Researcher: The target is a carboxymuconolactone decarboxylase family protein from a Campylobacterota bacterium, possibly just one domain of it. The binder is an 83-residue minibinder.

Target sequence: MFIVEPNLNREMKIVLRGLKRSLGHVPPHFELYATLHPKRFKMFLEEIIYLSTHESINPDFFAFTRFYIAAQENFTYCYVFNKELLLGKGYTQEDLEAFENSADKLPLDKKHQVLFVSVLTAIESPKDFDERSIEKLKVLGWSDSDIFDAIDHGAFLFKFSKILKAYAKA

Starting binder: QKRKREKMNKSIRDKLYELLDLFFELLSKADDDDDDDDDDDDFEDPLSDAIFIAFLVVFANGGANGDEVTEEVVEEVIKRLRR

Computed backbone of the complex, before any changes:
Amino acid sequence: MFIVEPNLNREMKIVLRGLKRSLGHVPPHFELYATLHPKRFKMFLEEIIYLSTHESINPDFFAFTRFYIAAQENFTYCYVFNKELLLGKGYTQEDLEAFENSADKLPLDKKHQVLFVSVLTAIESPKDFDERSIEKLKVLGWSDSDIFDAIDHGAFLFKFSKILKAYAKA
Amino acid sequence: QKRKREKMNKSIRDKLYELLDLFFELLSKADDDDDDDDDDDDFEDPLSDAIFIAFLVVFANGGANGDEVTEEVVEEVIKRLRR
């Protein structure tokens, strides 16, 4: 688990009860954030709301991004969490295995497949992400803010996983 | 249809933010009492229900088999909390 014991104020206990009903369990990282920093946990929930109600990007894209990167980087906690989330949304085990082994098998439309490959390029090989990459995405109909949101979320998983590793018990 | 879905997601988002802000406002006004929270495991607490409904929308939105929770459901929860 984590090196910090759960210590929830009344406010956070009520929040986590509600989230438990929605998810079926309390994710350990929600409990950690609610213990360490209730104000930033509220900001984290607001980010989840933003992504899940995204106007242009299919919200499942963000879960697939977290799932893929977690698989490649051996972030076991995030991998299991997002795998179960995607299975709960109705994707098949076969879809997830195919995508995990090949980035171009994202089980979304072509527009999202191109966006996803571009996100990986921007993060893994930034010298290969240039004005032509951006123009290609804009021709497909992605806005500048859409491209930023997609890249930002890929980078978020690395940041998030480093935080969880810092608090993880050996 | 894309344009309609885009407007719907923005409207639901605005109402979910309103619900979340109201939820935390109500909790902060009630936080001066003693915190004997260990015995009070009530899943039918209206505040806990509000978070449950808000995040049903969050976790159901999108997906291959996605269910829709409408902005009307979120608005009804907001109205109940304001009473």
């Amino acid at each position: 688990m984590f090196i910090v014991e759960p210590n929830l104020n009344r406010e956070m206990k009520i929040v986590l009860r509600g989230l438990k009903r929605s998810l079926g369990h309390v994710p350990p990282h929600f409990e950690l954030y609610a213990t360490l920093h209730p104000k930033r946990f509220k900001m984290f929930l607001e980010e989840i709301i933003y992504l899940s109600t995204h106007e242009s990007i299919n919200p499942d894209f963000f879960a697939f991004t977290r799932f893929y990167i977690a698989a490649q980087e051996n972030f076991t906690y995030c991998y299991v969490f997002n795998k179960e989330l995607l299975l709960g949304k109705g994707y098949t085990q076969e879809d997830l295995e195919a995508f995990e082994n090949s980035a171009d098998k994202l089980p979304l439309d072509k527009k999202h497949q191109v966006l996803f490959v571009s996100v990986l390029t921007a993060i893994e090989s930034p010298k290969d992400f240039d004005e032509r990459s951006i123009e290609k995405l804009k021709v497909l109909g992605w806005s500048d803010s859409d491209i930023f949101d997609a890249i930002d979320h890929g980078a978020f998983l690395f940041k998030f996983s480093k935080i969880l590793k810092a608090y993880a018990k050996a | 249809q894309k344009r309609k879905r885009e407007k719907m997601n923005k409207s639901i988002r605005d109402k979910l933010y309103e619900l979340l802000d109201l939820f935390f406002e109500l909790l902060s006004k009630a936080d001066d009492d003693d915190d004997d929270d260990d015995d009070d495991d009530d899943f039918e607490d209206p505040l806990s229900d509000a978070i449950f409904i808000a995040f049903l929308v969050v976790f159901a939105n999108g997906g291959a088999n996605g269910d829709e929770v409408t902005e009307e459901v979120v608005e009804e929860v907001i109205k109940r909390l304001r009473r």

What is the site like?

Modeller: It is mostly helical, with nonpolar target residues such as Val15, Leu19 and Ile49 alongside charged ones such as Arg21, Lys42 and Glu55. All the structures and binding effects here are computed, not measured.

Researcher: The first step is L16D+D41S. How does it fare?

Modeller: Predicted affinity falls sharply, and no reliable pose emerges. Leu16, in the binder's first helix, lay against target Ile49, while loop residue Asp41 formed a salt bridge with target Arg17. Putting a charge against a nonpolar surface is probably costly, but serine also gives up the salt bridge, so either edit could contribute.

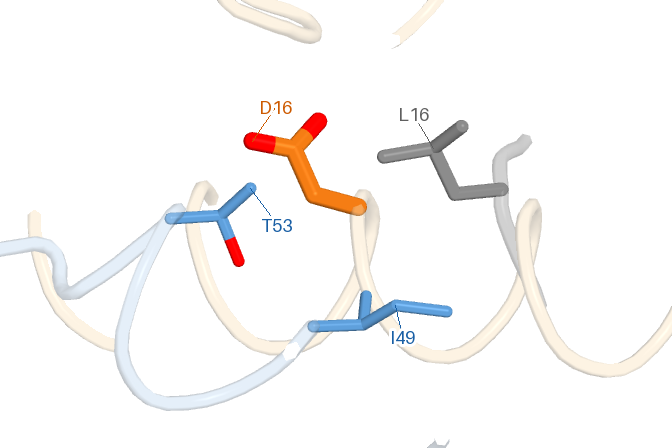
L16D near target Ile49 and Thr53, with the variant overlaid on the earlier pose, the old side chain gray, the new one orange and target residues blue. The close-ups each come from a single predicted structure, whose polar contacts are dashed; the discussion ignores those that don't recur across predictions.

Researcher: What about F23M+L56R, one edit in each helix?

Modeller: That comes out behind in the prediction. Binder Phe23 rested on target Ile14 and Val15, whereas methionine only grazes Val15. Position 56 brushes target Ser22 either way. Salt bridges to target Lys42 and Lys13 disappear and another forms to Arg10, leaving no clear single cause.

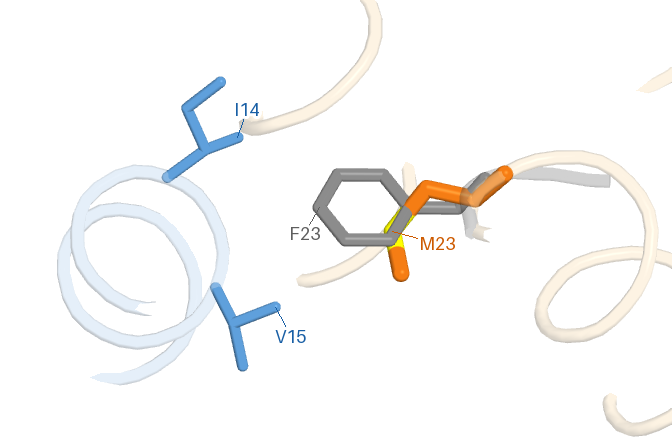
F23M beside target Ile14 and Val15.

Researcher: And G62K, in a binder loop?

Modeller: It is a poorer predicted binder. The glycine had no lasting target contact, and lysine just skims target Gly88. Binder Ser48 even gains a hydrogen bond to target Arg21, so the contacts don't explain the loss. Perhaps the loop needs glycine's backbone freedom.

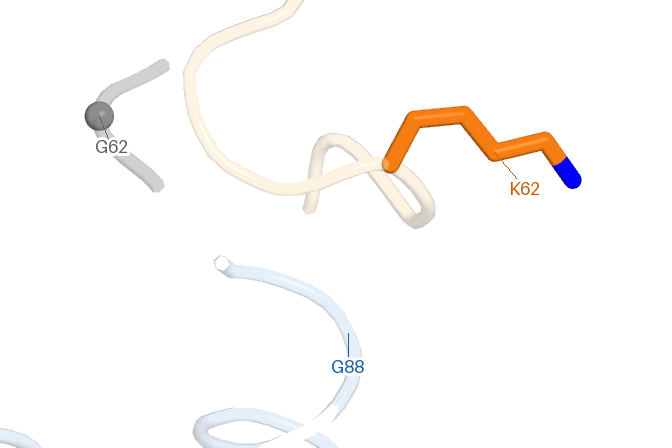
G62K near target Gly88, with the old binder overlaid on the new pose.

Researcher: What does N9K do in the first helix?

Modeller: Predicted affinity holds about level, so the edit is not kept. Lysine retains the asparagine's contact with target Thr53 but loses its hydrogen bond to the backbone of target His54. That bond appears dispensable.

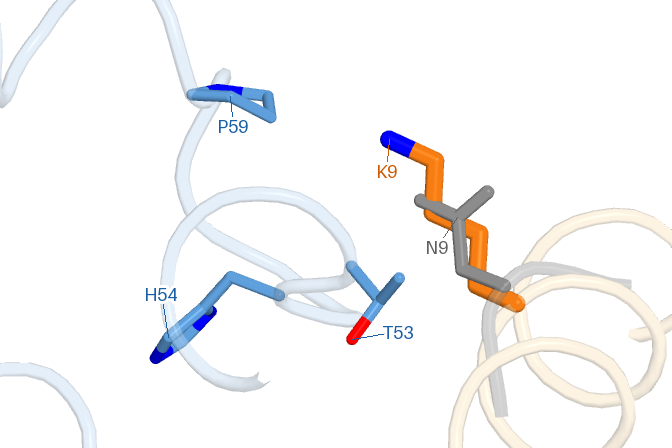
N9K with target Thr53, His54 and Pro59.

Researcher: Next is L47A+I51V, both in the second helix.

Modeller: The pair is computed to be unfavorable. Binder Ile51 covered target Val15, Gly18 and Leu19, and the shorter valine misses Leu19. Position 47 stays at the fringe of target Ile14. Reduced nonpolar contact is a plausible cause, though the edits come together and several salt bridges also shift.

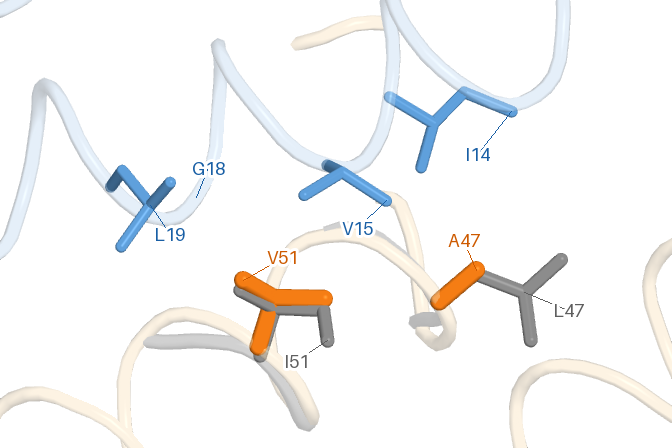
I51V and L47A with target Ile14, Val15, Gly18 and Leu19.

Researcher: How does F23I do?

Modeller: It is predicted to boost binding and becomes the working design. Surprisingly, isoleucine gives up the phenylalanine's contacts with target Ile14 and Val15 and makes no lasting ones of its own. Binder Leu27 now reaches Ile14, so the smaller side chain may let its neighbor settle in. Other contacts are lost, however, and the gain is not fully explained.

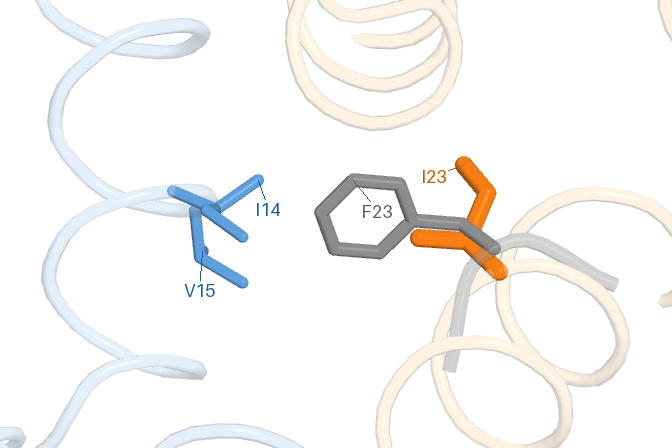
F23I near target Ile14 and Val15.

Researcher: With Ile23 in place, what about I51F?

Modeller: Predicted affinity falls. The ring keeps target Val15 and Gly18 but trades Leu19 for Leu45, and gains elsewhere don't make up the difference. Valine also missed Leu19, which suggests that fitting against that residue matters more than bulk.

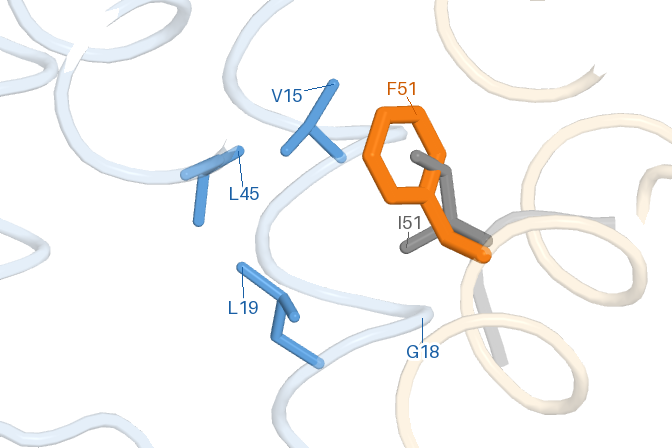
I51F among target Val15, Gly18, Leu19 and Leu45.

Researcher: And N9Q+F24K, in the first helix?

Modeller: They come out far behind in the prediction, without a dependable pose. Binder Asn9 touched target Thr53 and His54, and Phe24 sat against target Met12, Val15 and Lys42. Position 9 tolerated lysine earlier, so I suspect Lys24, which puts a positive charge by nonpolar residues and another lysine. This step doesn't isolate it, though.

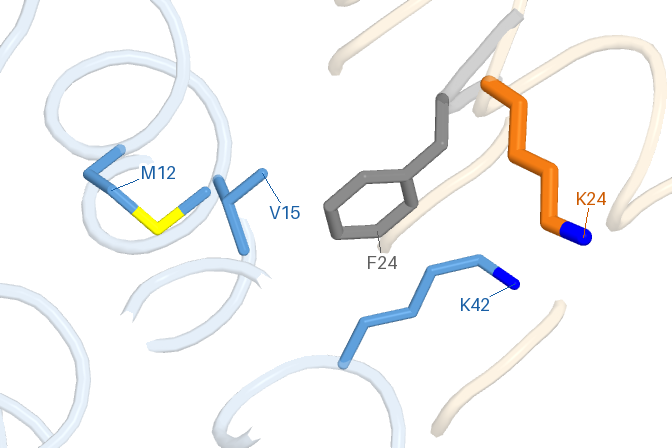
F24K near target Met12, Val15 and Lys42, with the variant overlaid on the earlier pose.

Researcher: What happens with L20P+F59L?

Modeller: They are predicted to diminish binding greatly, and the binder's placement becomes uncertain. Binder Leu20 leaned on target Ile49, and Phe59 on target Leu23, Phe30 and Ile48. Proline lacks the backbone NH that a helix needs, so it may distort the first helix, while leucine offers less surface than the ring at the second. Their shares can't be separated.

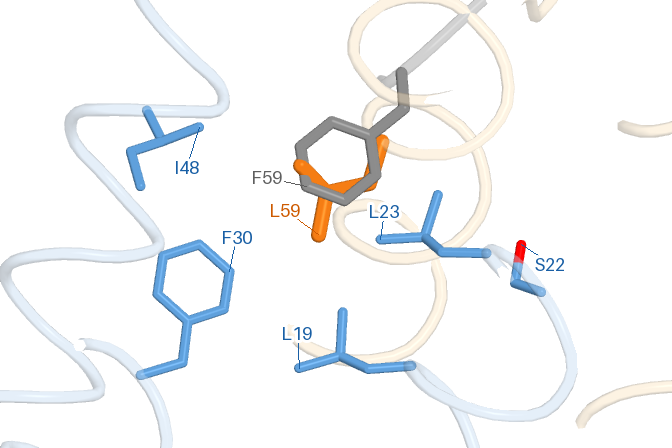
F59L with target Leu19, Ser22, Leu23, Phe30 and Ile48.

Researcher: How about K2Q+D42E?

Modeller: The pair is computed to be roughly neutral and is not carried forward. Glutamine removes a positive charge near target Lys111 and grazes target Glu55. In the binder's acidic loop, the longer glutamate makes fuller contact with target Arg17. Both look sensible, but charges at these probably exposed edges may count for little.

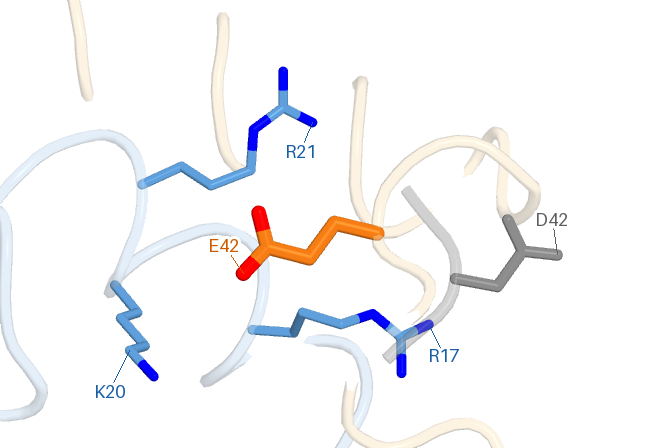
D42E with target Arg17, Lys20 and Arg21.

Researcher: What does N9K+A30L give?

Modeller: A better predicted binder, so both edits join Ile23 in the working design. Binder Lys9 touches target Thr53 and Glu55, whose charge complements it, in place of the hydrogen bond to His54. Loop residue Ala30 had no lasting contact, while leucine lightly meets target Arg10 and Ile14. N9K alone was neutral, which hints at Leu30, but that was before F23I, so the credit stays with the pair.

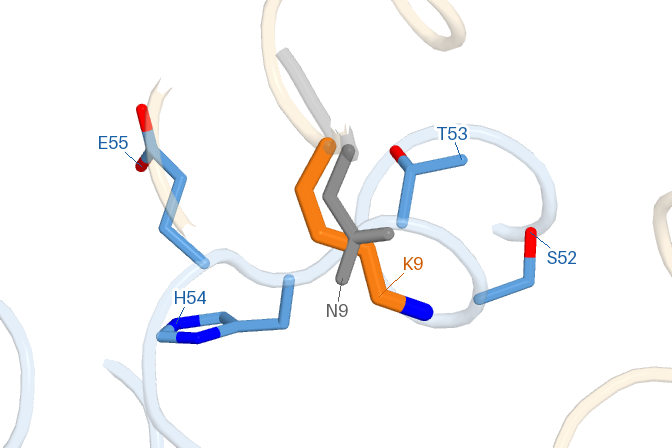
N9K with target Ser52, Thr53, His54 and Glu55.

Researcher: Back in the second helix, what about I51M?

Modeller: Predicted affinity is essentially unchanged, and Ile51 stays. Methionine covers the same target residues, Val15, Gly18 and Leu19. Its flexible chain preserves the Leu19 contact that valine and phenylalanine lost, supporting the idea that this contact matters.

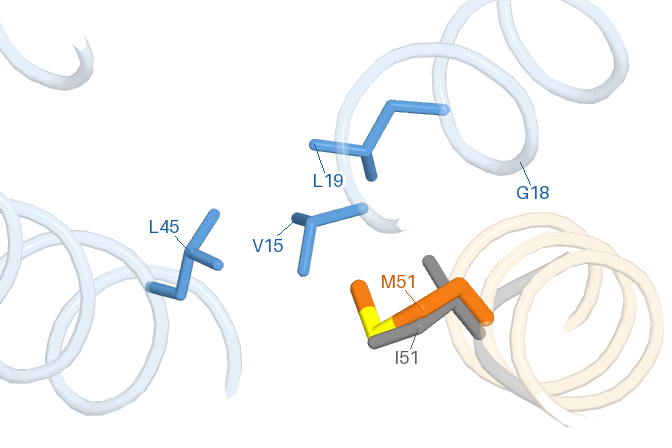
I51M among target Val15, Gly18, Leu19 and Leu45.

Researcher: And next door, F52D?

Modeller: It comes out about even in the prediction and is not adopted. Like the ring, aspartate lies along target Gly18, Arg21 and Ser22, and a hydrogen bond to Ser22 remains, now to its backbone. Binder Ser48 moves its hydrogen bond from the backbone of target Gly18 to that of Ile14. This more polar patch seems not to need an aromatic residue.

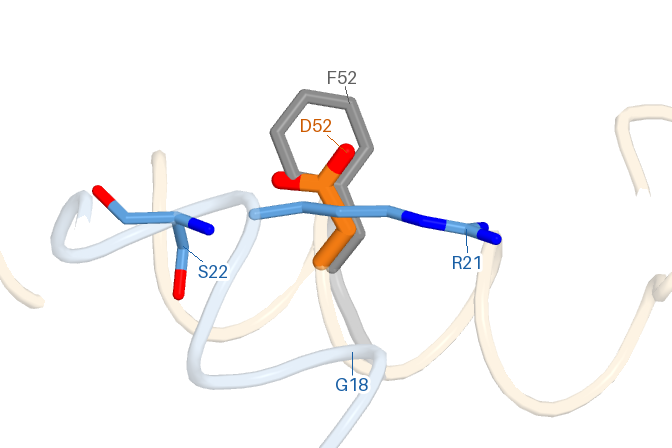
F52D against target Gly18, Arg21 and Ser22.

Researcher: What is the result of F24Y+L47E?

Modeller: Predicted affinity drops steeply, with no trustworthy pose. Tyrosine adds a hydroxyl where binder Phe24 met target Met12, Val15 and Lys42, and glutamate puts a charge where binder Leu47 brushed target Ile14. Either polar group might be hard to accommodate, so this doesn't rule out tyrosine by itself.

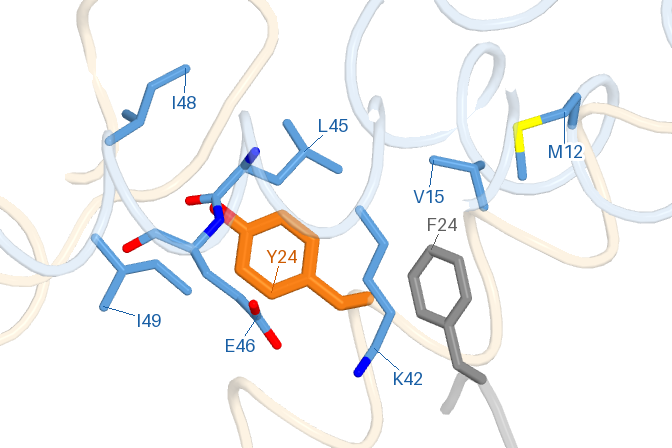
F24Y near target Met12, Val15, Lys42, Leu45, Glu46, Ile48 and Ile49, with the variant overlaid on the earlier pose.

Researcher: And F24D+L47A?

Modeller: That is computed to be strongly unfavorable. Binder Asp24 loses the ring's contacts and sits near target Glu46, a like charge, while Ala47 still skims target Ile14. Binder Glu6 and Lys9 also lose their contacts around target Thr53 and Glu55. Every replacement of Phe24 accompanies a large predicted loss, which points to that ring, although each comes with another edit.

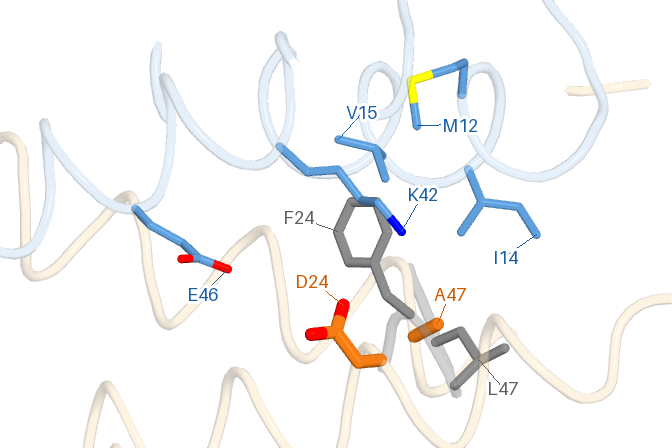
F24D and L47A with target Met12, Ile14, Val15, Lys42 and Glu46.

Researcher: Which design is best overall?

Modeller: The one carrying N9K+F23I+A30L. It comes out far ahead of the start in the prediction, with a confidently modelled interface.

Final binder: QKRKREKMKKSIRDKLYELLDLIFELLSKLDDDDDDDDDDDDFEDPLSDAIFIAFLVVFANGGANGDEVTEEVVEEVIKRLRR

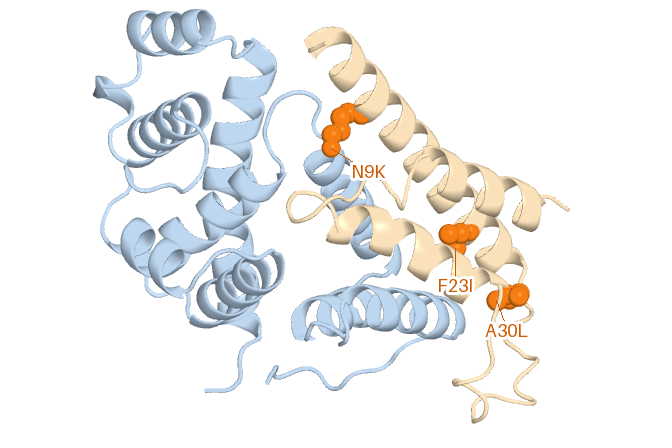
The final complex, with the target pale blue, the binder pale orange and side chains that differ from the start as orange spheres.

Researcher: So what does this target want from a binder?

Modeller: The predictions favor two helices presenting well-fitted nonpolar side chains. Binder position 51 does best with isoleucine or methionine, reaching target Leu19. On evidence from paired edits, keep binder Phe24 against target Met12 and Val15, Leu16 and Leu20 against target Ile49, and Phe59 against target Leu23 and Phe30. Isoleucine is favored over phenylalanine at binder position 23, and Lys9 with Leu30 is favored as a pair.

Around that core, the final model has salt bridges from binder Arg13, Asp21, Asp45 and Asp49 to target Glu55, Lys42, Arg17 and Arg21 respectively, though no step tests these positions directly. Binder positions 2, 42 and 52 appear tolerant. The predictions argue against polar or charged groups on the nonpolar face, proline within the first helix, phenylalanine at binder position 51 and lysine in place of binder Gly62.